Client: The target is a tail assembly protein from Alphaproteobacteria: MPSLTVCHPAPDGWSTPYVGIPFVDGGRDRAGCDCWGLVHLVYREVIGINLPTYGEISAHDVARVTERIREDSAGAPWLPVTGAPRPFDVLVMRGKPLHVGVMVDAAHVLHVEAATSAVIVPVSRAPQVRWRREGTFRHEALA

The starting binder is an antibody Fv: VH: QVQLQESGPELVKPGASVKISCKASGYTFDYNSTSWVKQSNGKSLEWIGIILSLVVLVNYNQKFKGKATLTVDQASSTAYMQLNSLTSEDSAVYYCVRSDLRDESTDYWGQGTTLTVSS VL: DIVLTQSPSSIYASLGERVTLTCKASQDIDNYLNWFQQKPGKSPKTLIYRANKLKDGVPSRFSGGGSGQDYSLTISSLEFEDIGIYYCLQDMKFPYTFGGGTRLEIK

Computed backbone of the complex, before any changes:
């Protein structure tokens, strides 16, 4: 019996274990993550994709991370999303510094900022996100 | 304690298809990835592709698209690779490599499946 | 595709000798470099993951190093059971790719 499937979405509740991870500048594990670190951890653990760590770039220099997402022709290039977001799309947010998160579904983002811990918030209604959206990007392995 | 059991050796004719299985015992299947690797002539190694159990996502080496099809059966905790349109160049040892995506230290190699394609 | 070049292709070394194998990537692979050993007639066994992390149960005489494009595996004191072929593997970018292997023999 064939059992081939190509599957989106992720199983229910995949994102819940990440809520509460504390912010740690340069952090890349469950003991602490910066904003890119949280995206990196989710990609590794949930969908098995090894993203660059961008370890030479501070979490406070998210603009340089965003440039690398768009410019990485040798890695896993990012595709701009013009339609509705899907799970695992990377949301880029304006601010000082620029910020990133990973979409949980079409309406919610998982993210962590300095002086907080990781949370899931609605993109359209949460004050920390709704006015900051710069763009949404999809990893080519998920296209 | 964790063991991967691949299906046994196969002797087949050109043009046929085979389906190789990879079953883990003593391990949960849900957060696993399974990669498949071809070893030719006892030395050359090529990555064929990877399939995830939890989020069923498949990524193939372009060289093997159309040749290999990766699937999982979550009910039996078994990953499969089907090879189509076999030729003598497909004769090799095929390994499955399984790991828990939450713990990079957990990868295990199967014992290998020897495939011989002979006319 | 990312090319991994292993050198030397063969090593003949004495028991107790320090042995170093190298793996050079065609681009920066961000420490997504794994080492594994294949003993004659056996399936491969992973030794090192993430360039320098020793897998549980692997003897401490094995260590991994390097970064960027240049990586190494060191056996601090060669033992008889270390005979085999050593491969590197990058798992940063699809398709994942292997080095050509280094054969290690006792003289």
């Amino acid at each position: 019996m064939p059992s081939l499937t190509v599957c989106h979405p992720a199983p229910d509740g995949w994102s819940t274990p990440y809520v509460g991870i504390p912010f740690v500048d340069g952090g890349r594990d469950r003991a602490g993550c910066d904003c890119w670190g949280l995206v990196h951890l989710v990609y590794r653990e949930v969908i098995g994709i090894n993203l660059p760590t961008y370890g030479e770039i501070s979490a406070h220099d998210v603009a340089r991370v965003t440039e690398r997402i768009r410019e990485d022709s040798a890695g896993a290039p990012w595709l701009p999303v013009t339609g509705a977001p899907r799970p695992f799309d990377v949301l880029v947010m304006r601010g000082k510094p620029l910020h990133v998160g990973v979409m949980v579904d079409a309406a919610h983002v998982l993210h962590v900022e300095a002086a907080t811990s990781a949370v899931i918030v609605p993109v359209s209604r949460a004050p920390q996100v709704r006015w900051r959206r710069e763009g949404t990007f999809r990893h080519e392995a998920l296209a | 304690q964790v063991q991967l059991q691949e299906s046994g050796p196969e002797l087949v004719k050109p043009g046929a298809s085979v389906k190789i299985s990879c079953k883990a015992s003593g391990y949960t299947f849900d957060y696993n990835s399974t990669s498949w690797v071809k070893q030719s002539n006892g030395k050359s190694l090529e990555w064929i592709g990877i399939i995830l159990s939890l989020v069923v996502l498949v990524n193939y080496n372009q060289k093997f698209k159309g040749k290999a099809t990766l699937t999982v059966d979550q009910a039996s905790s078994t990953a499969y690779m089907q090879l189509n349109s076999l030729t003598s160049e497909d004769s090799a040892v095929y390994y499955c490599v399984r790991s828990d995506l939450r713990d990079e230290s957990t990868d295990y190699w199967g014992q290998g499946t020897t495939l011989t394609v002979s006319s | 595709d990312i090319v991994l070049t292993q050198s030397p292709s063969s090593i003949y070394a004495s028991l107790g000798e320090r042995v170093t194998l190298t793996c050079k990537a065609s681009q920066d692979i961000d420490n997504y470099l794994n080492w594994f050993q294949q003993k004659p007639g056996k399936s491969p066994k992973t030794l090192i993951y993430r360039a320098n992390k020793l897998k549980d149960g692997v003897p401490s005489r094995f260590s991994g190093g390097g970064s960027g494009q240049d990586y190494s595996l060191t056996i601090s004191s060669l033992e008889f059971e270390d005979i085999g072929i050593y491969y590197c593997l990058q798992d940063m970018k699809f398709p994942y790719t292997f080095g050509g292997g280094t054969r290690l023999e006792i003289k």

How does it sit?

Consultant: Every structure and outcome here is a computational prediction, and none comes from an assay. H: and L: mark the binder's heavy and light chains, each numbered sequentially; target residues have no prefix.

In CDR-H2, H:Leu52, H:Leu54 and H:Val55 rest against target Ile47, Pro11 and Ala10, respectively. CDR-H3 meets the helical residues Arg44 and Glu45. L:Asp30, L:Tyr32 and L:Asp91 hydrogen-bond to the target loop from Asn50 to Thr53.

Client: H:Leu52 touches Ile47, H:Leu54 touches Pro11, and H:Leu101 lies against Glu45 and Gly48 while its backbone bonds to Arg44. Give me a call on H:Leu52Phe, H:Leu54Met and H:Leu101Ile together: keep, cut, or indifferent?

Consultant: Cut; predicted binding worsens sharply. The design has no reliable placement on the target. All three positions stay hydrophobic, so shape may be the trouble, but no single mutation can be blamed.

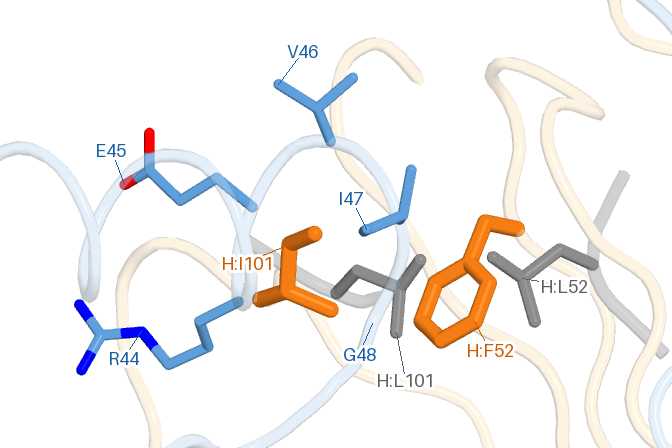
H:Leu101Ile and H:Leu52Phe beside target Arg44 to Gly48, with old side chains gray, new ones orange and target residues blue. Only one of the repeated predictions is pictured each time, with dashes for its possible hydrogen bonds; the discussion ignores those that don't recur across predictions.

Client: H:Asp100 has no stable contact with the target. Judge the H:Asp100Gly variant: does binding drop?

Consultant: Yes, it is predicted to drop steeply, and the pose becomes uncertain. Contacts don't explain this. Aspartate may help shape CDR-H3, or glycine may leave the loop too flexible. The start remains the running best.

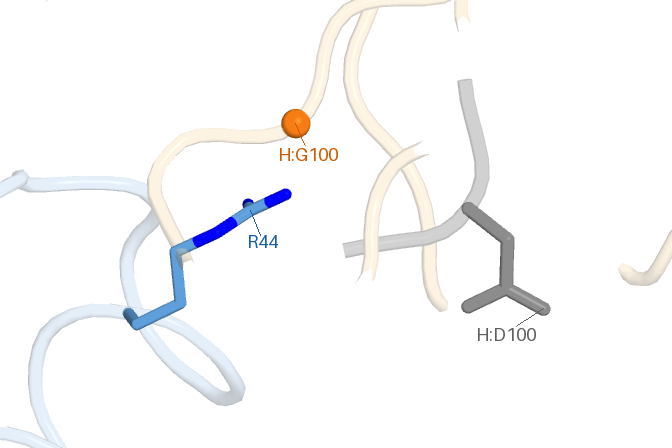
H:Asp100Gly near target Arg44, with the variant overlaid on the earlier design's pose.

Client: H:Leu57 grazes Ile47 and Leu142, L:Met92 grazes Asn50, and L:Lys93 has no lasting contact. Are H:Leu57Phe, L:Met92Leu and L:Lys93Arg likely to make the binder stickier?

Consultant: Yes, it is predicted to be stickier, and this becomes the running best. H:Phe57 settles against Ile49 and Leu142, and L:Leu92 against Pro52. L:Arg93 meets Ala76 and forms a salt bridge with Glu140, while the unchanged L:Phe94 gains Ala141. Fuller hydrophobic coverage probably helps, though the three mutations share the credit.

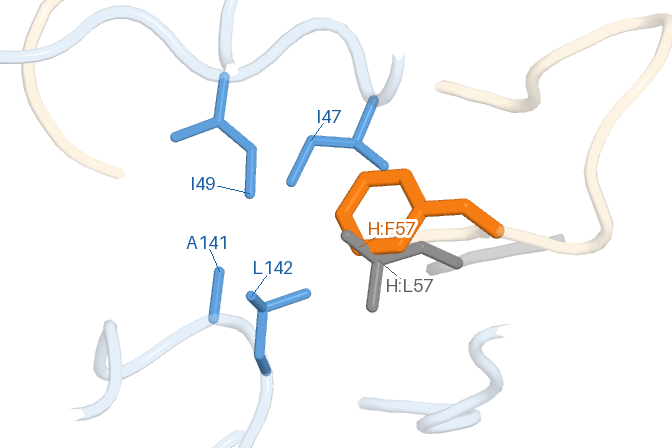
H:Leu57Phe with target Ile47, Ile49, Ala141 and Leu142.

Client: H:Val55 now covers Ala10 and Pro11, and L:Leu92 and L:Arg93 have the contacts you just described. What's your call on H:Val55Ser, L:Leu92His and L:Arg93Lys?

Consultant: Cut; modelled binding is far worse, with no trustworthy pose. The start docks with L:Lys93, so I suspect the two more polar replacements facing nonpolar surfaces, but their effects aren't separated.

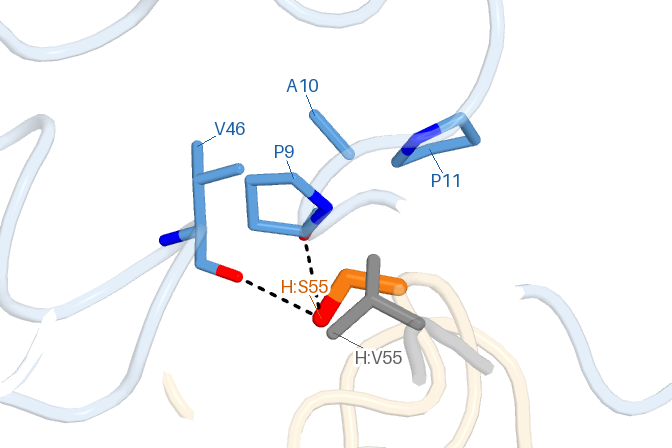
H:Val55Ser with target Pro9, Ala10, Pro11 and Val46.

Client: H:Leu101 still contacts Arg44, Glu45 and Gly48, and H:Glu104 lies against Arg44 in a salt bridge. Judge H:Leu101Asn with H:Glu104Pro: does binding drop?

Consultant: No, predicted binding climbs, and both mutations join the running best. H:Asn101 keeps the backbone bond to Arg44 and the contact with Glu45, and adds a hydrogen bond to Glu45's backbone. H:Pro104 only brushes Arg44, and L:Phe94 gains Ile49. An amide may suit the exposed backbone near the helix end, though the two mutations can't be credited separately.

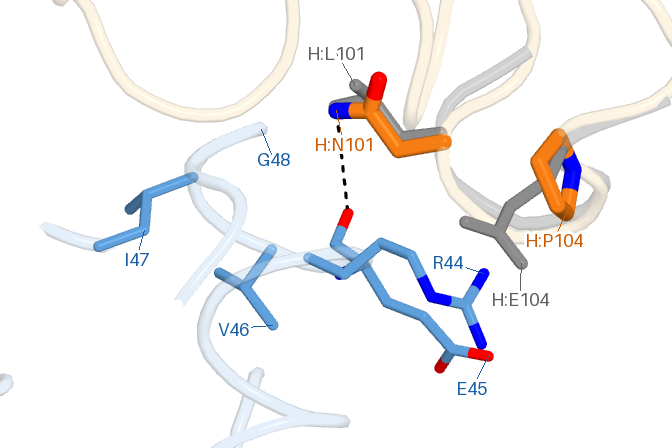
H:Leu101Asn and H:Glu104Pro beside target Arg44 to Gly48.

Client: L:Tyr32 hydrogen-bonds to His40 and the Leu51 backbone while leaning on Asn50 and Leu51. H:Val58 skims Leu4 and Val6, and L:Arg93 now only skims Ala76 and Glu140. Are H:Val58Met, L:Tyr32Asn and L:Arg93Leu likely to make it stickier?

Consultant: No, it is expected to be much less sticky, and no dependable pose emerges. Losing tyrosine is my main suspect, since asparagine is probably too short to span the same partners. The other two mutations could also contribute.

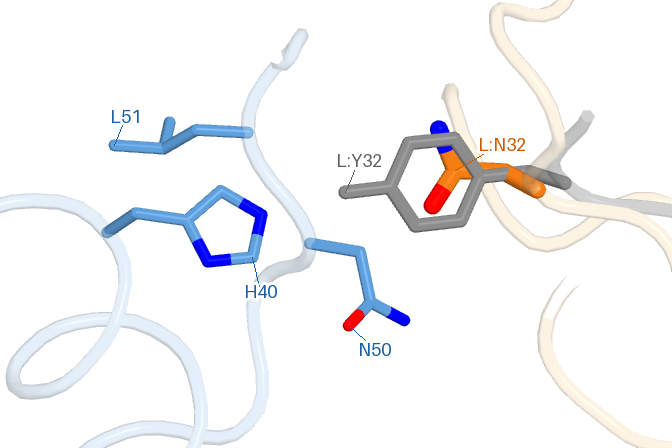
L:Tyr32Asn with target His40, Asn50 and Leu51.

Client: H:Leu52 rests against Ile47. Give me a call on H:Leu52Ser: keep, cut, or indifferent?

Consultant: Keep; computed binding improves, making this the running best. H:Ser52 hydrogen-bonds to the backbone of Ile47. Nearby, H:Val55 gains Val46 and Phe88, and H:Phe57 gains Ile47. The small hydroxyl side chain plausibly satisfies a backbone group while letting its hydrophobic neighbours move closer. Even a greasy target residue offers a polar backbone.

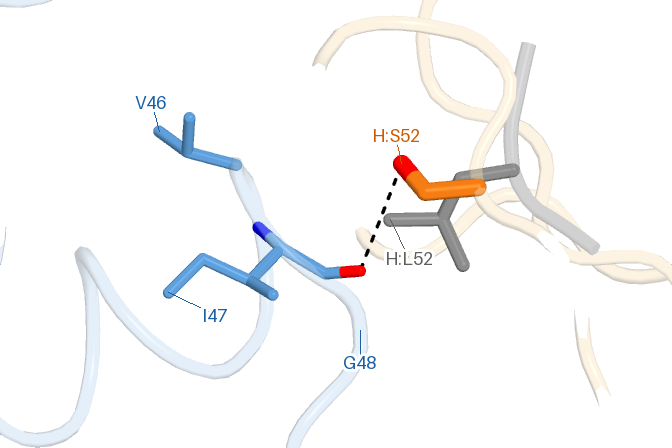
H:Leu52Ser with target Val46, Ile47 and Gly48.

Client: H:Tyr31 touches Glu45, H:Phe57 sits among Ile47, Ile49, Ala141 and Leu142, and L:Arg93 grazes Ala76 and Pro77. Judge H:Tyr31Lys, H:Phe57Ser and L:Arg93Gln: does binding drop?

Consultant: Yes, the predicted drop is large. H:Ser57 only brushes Val6, Ala141 and Leu142, H:Lys31 hardly reaches Glu45, and L:Gln93 holds no contact. H:Val55 also loses Ala10. Taking the aromatic ring off that hydrophobic patch is the likeliest cause, although this design doesn't isolate it.

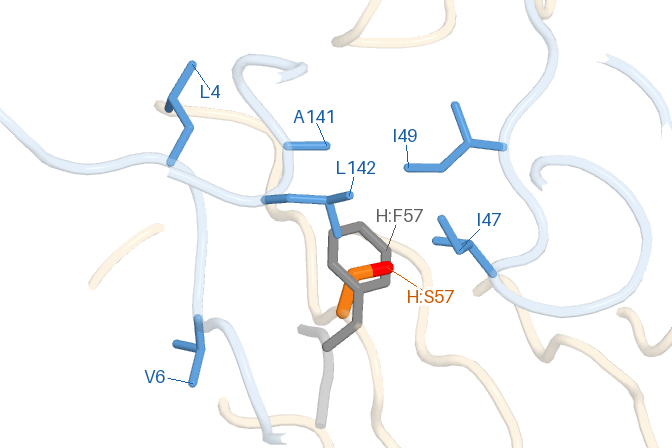
H:Phe57Ser with target Leu4, Val6, Ile47, Ile49, Ala141 and Leu142.

Client: H:Ser52 bonds to the Ile47 backbone, and H:Val56 lightly touches Val6 and His8. Are H:Ser52Thr and H:Val56Leu likely to make the binder stickier?

Consultant: No, predicted binding is about unchanged, so neither is carried forward. H:Thr52 keeps the hydrogen bond and also rests on Ile47, suggesting that either small hydroxyl residue serves. H:Leu56 meets His8, and H:Val58 forms a backbone-to-backbone hydrogen bond with Val6. These extra contacts bring no clear benefit.

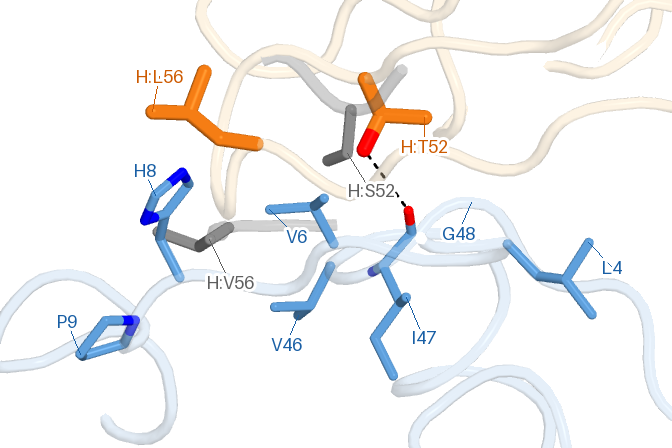
H:Val56Leu and H:Ser52Thr with target Leu4, Val6, His8, Pro9 and Val46 to Gly48.

Client: What's your call on H:Val56Leu alone, starting from valine's same faint contacts with Val6 and His8?

Consultant: Indifferent; modelled binding is flat, and valine stays. Here leucine merely skims Val6 and Pro9. The position seems to lie at the rim, where a little more bulk finds no consistent seat.

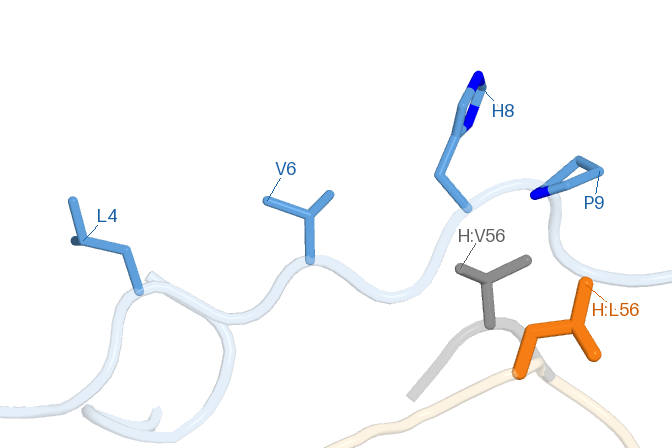
H:Val56Leu with target Leu4, Val6, His8 and Pro9.

Client: H:Ser33 grazes Ile47 and Gly48, while H:Asn101 bonds to Arg44 and the Glu45 backbone. Judge H:Ser33Phe with H:Asn101Leu: does binding drop?

Consultant: Yes, it drops in the prediction. H:Leu101 keeps the Arg44 bond and still touches Glu45, but loses the bond to its backbone. H:Phe33 only brushes Arg44 and Gly48. Elsewhere, H:Tyr31 loses Glu45 and H:Val55 loses Phe88. This fits a preference for asparagine at H:101, though the bulky phenylalanine may also disturb its neighbours.

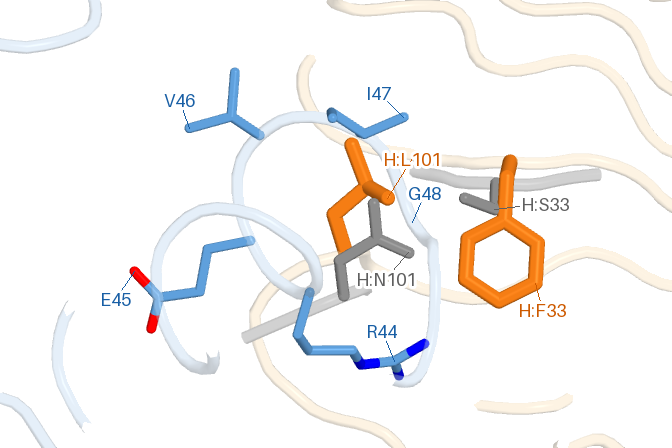
H:Asn101Leu and H:Ser33Phe beside target Arg44 to Gly48.

Client: L:Phe94 lies against Ile49 and Ala141. Is L:Phe94Trp likely to make the binder stickier?

Consultant: No, it is predicted to be far less sticky. Tryptophan touches the same two residues, but H:Ser52 loses its hydrogen bond to the Ile47 backbone. The larger ring may shift how the heavy chain sits, so the cost appears away from the mutation.

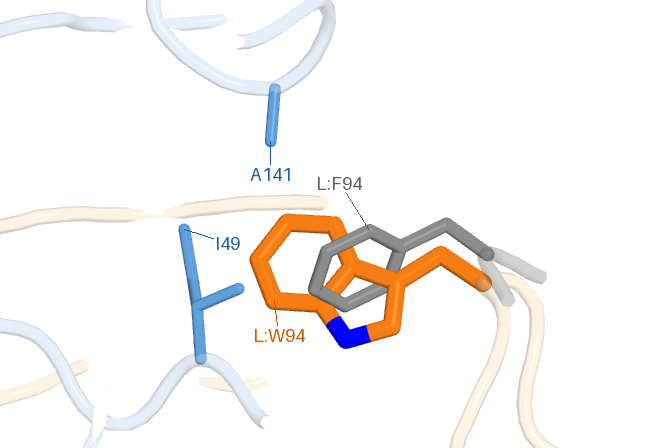
L:Phe94Trp with target Ile49 and Ala141.

Client: H:Tyr31 and H:Arg102 both touch Glu45, and H:Leu54 covers Pro11 and Val46. Keep, cut, or indifferent on H:Tyr31Arg, H:Leu54Gly and H:Arg102Tyr?

Consultant: Indifferent; computed binding is about level, and the running best stands. H:Arg31 moves to Trp14 and Val46, and H:Tyr102 keeps Glu45 while its backbone bonds to Arg44. H:Gly54 has no lasting contact, and H:Val55 loses Ala10. Gains may offset losses, or these positions may simply matter less.

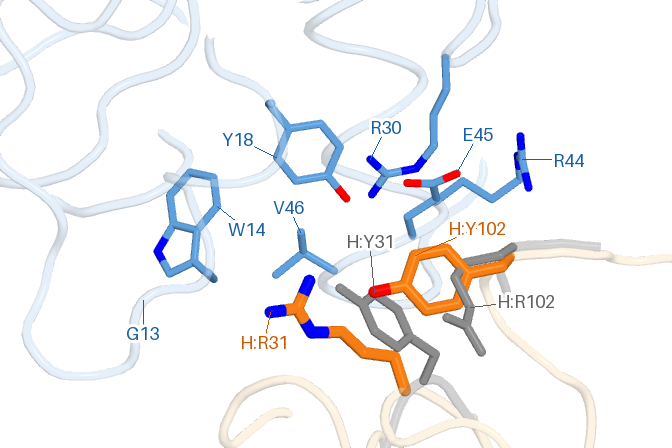
H:Tyr31Arg and H:Arg102Tyr with target residues including Trp14, Arg44, Glu45 and Val46.

Client: H:Arg102 rests on Glu45, and L:Asp91 hydrogen-bonds to Asn50 through both its backbone and its side chain. Judge H:Arg102Met with L:Asp91Lys: does binding drop?

Consultant: No, it is predicted to hold steady, and neither mutation is adopted. H:Met102 still touches Glu45, and L:Lys91 retains the backbone bond to Asn50. Neither original charge appears essential, perhaps because the surviving contacts don't depend on charge.

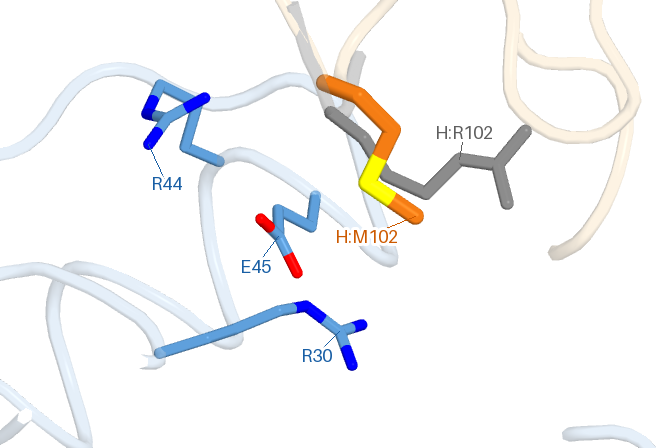
H:Arg102Met with target Arg30, Arg44 and Glu45.

Client: H:Tyr31 leans on Glu45, and H:Pro104 just brushes Arg44. Are H:Tyr31His and H:Pro104Glu likely to make it stickier?

Consultant: No, expected binding is about the same. H:His31 only grazes Glu45, while H:Glu104 lies against Arg44 without regaining the salt bridge. Proline therefore seems dispensable, which hints that H:Asn101 matters more in their shared gain.

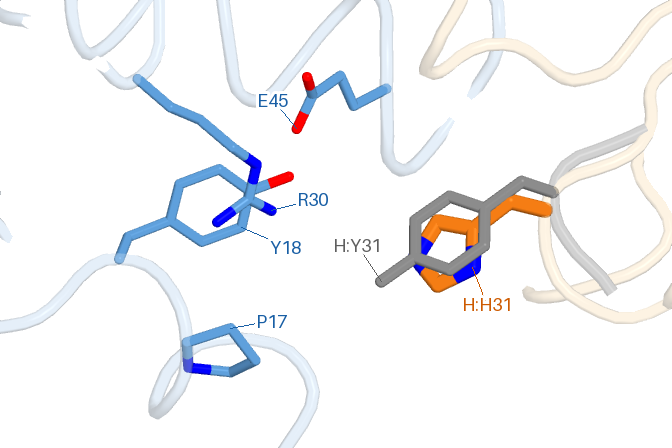
H:Tyr31His with target Pro17, Tyr18, Arg30 and Glu45.

Client: Which design is best overall?

Consultant: The one reached with H:Leu52Ser: VH: QVQLQESGPELVKPGASVKISCKASGYTFDYNSTSWVKQSNGKSLEWIGIISSLVVFVNYNQKFKGKATLTVDQASSTAYMQLNSLTSEDSAVYYCVRSDNRDPSTDYWGQGTTLTVSS VL: DIVLTQSPSSIYASLGERVTLTCKASQDIDNYLNWFQQKPGKSPKTLIYRANKLKDGVPSRFSGGGSGQDYSLTISSLEFEDIGIYYCLQDLRFPYTFGGGTRLEIK

It also carries H:Leu57Phe, H:Leu101Asn, H:Glu104Pro, L:Met92Leu and L:Lys93Arg. Its predicted binding is far better than the start's, and its interface is modelled with confidence.

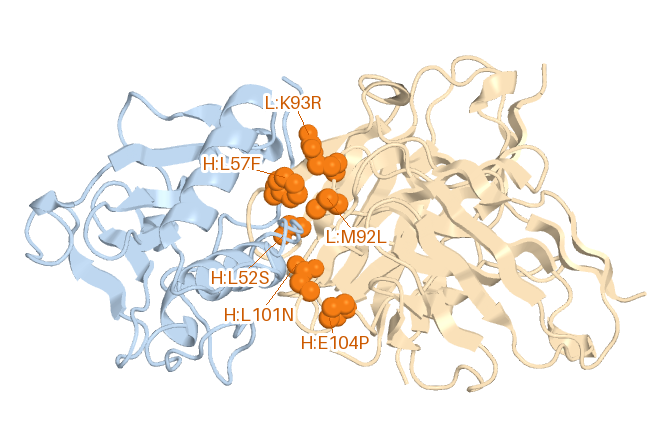
The whole final complex, with the target pale blue, the binder pale orange and side chains that differ from the start as orange spheres.

Client: So what does this target want from a binder?

Consultant: The predictions favor hydrophobic cover over target Ile47, Ile49, Ala141 and Leu142, supplied by H:Phe57 and L:Phe94, with H:Val55 and L:Leu92 on other nonpolar surfaces. They also favor polar side chains that reach the target's backbone: serine or threonine at H:52 for Ile47, probably asparagine at H:101 for Glu45, and tyrosine at L:32 for Leu51, with His40 as another partner.

There seems to be latitude at H:31, H:54, H:56, H:102, H:104 and L:91, mostly inferred from combined mutations. The clearest things to avoid are glycine at H:100 and tryptophan at L:94. With less certainty, the predictions also argue against bulk at H:33 or H:52, serine at H:55 or H:57, and a short side chain at L:32.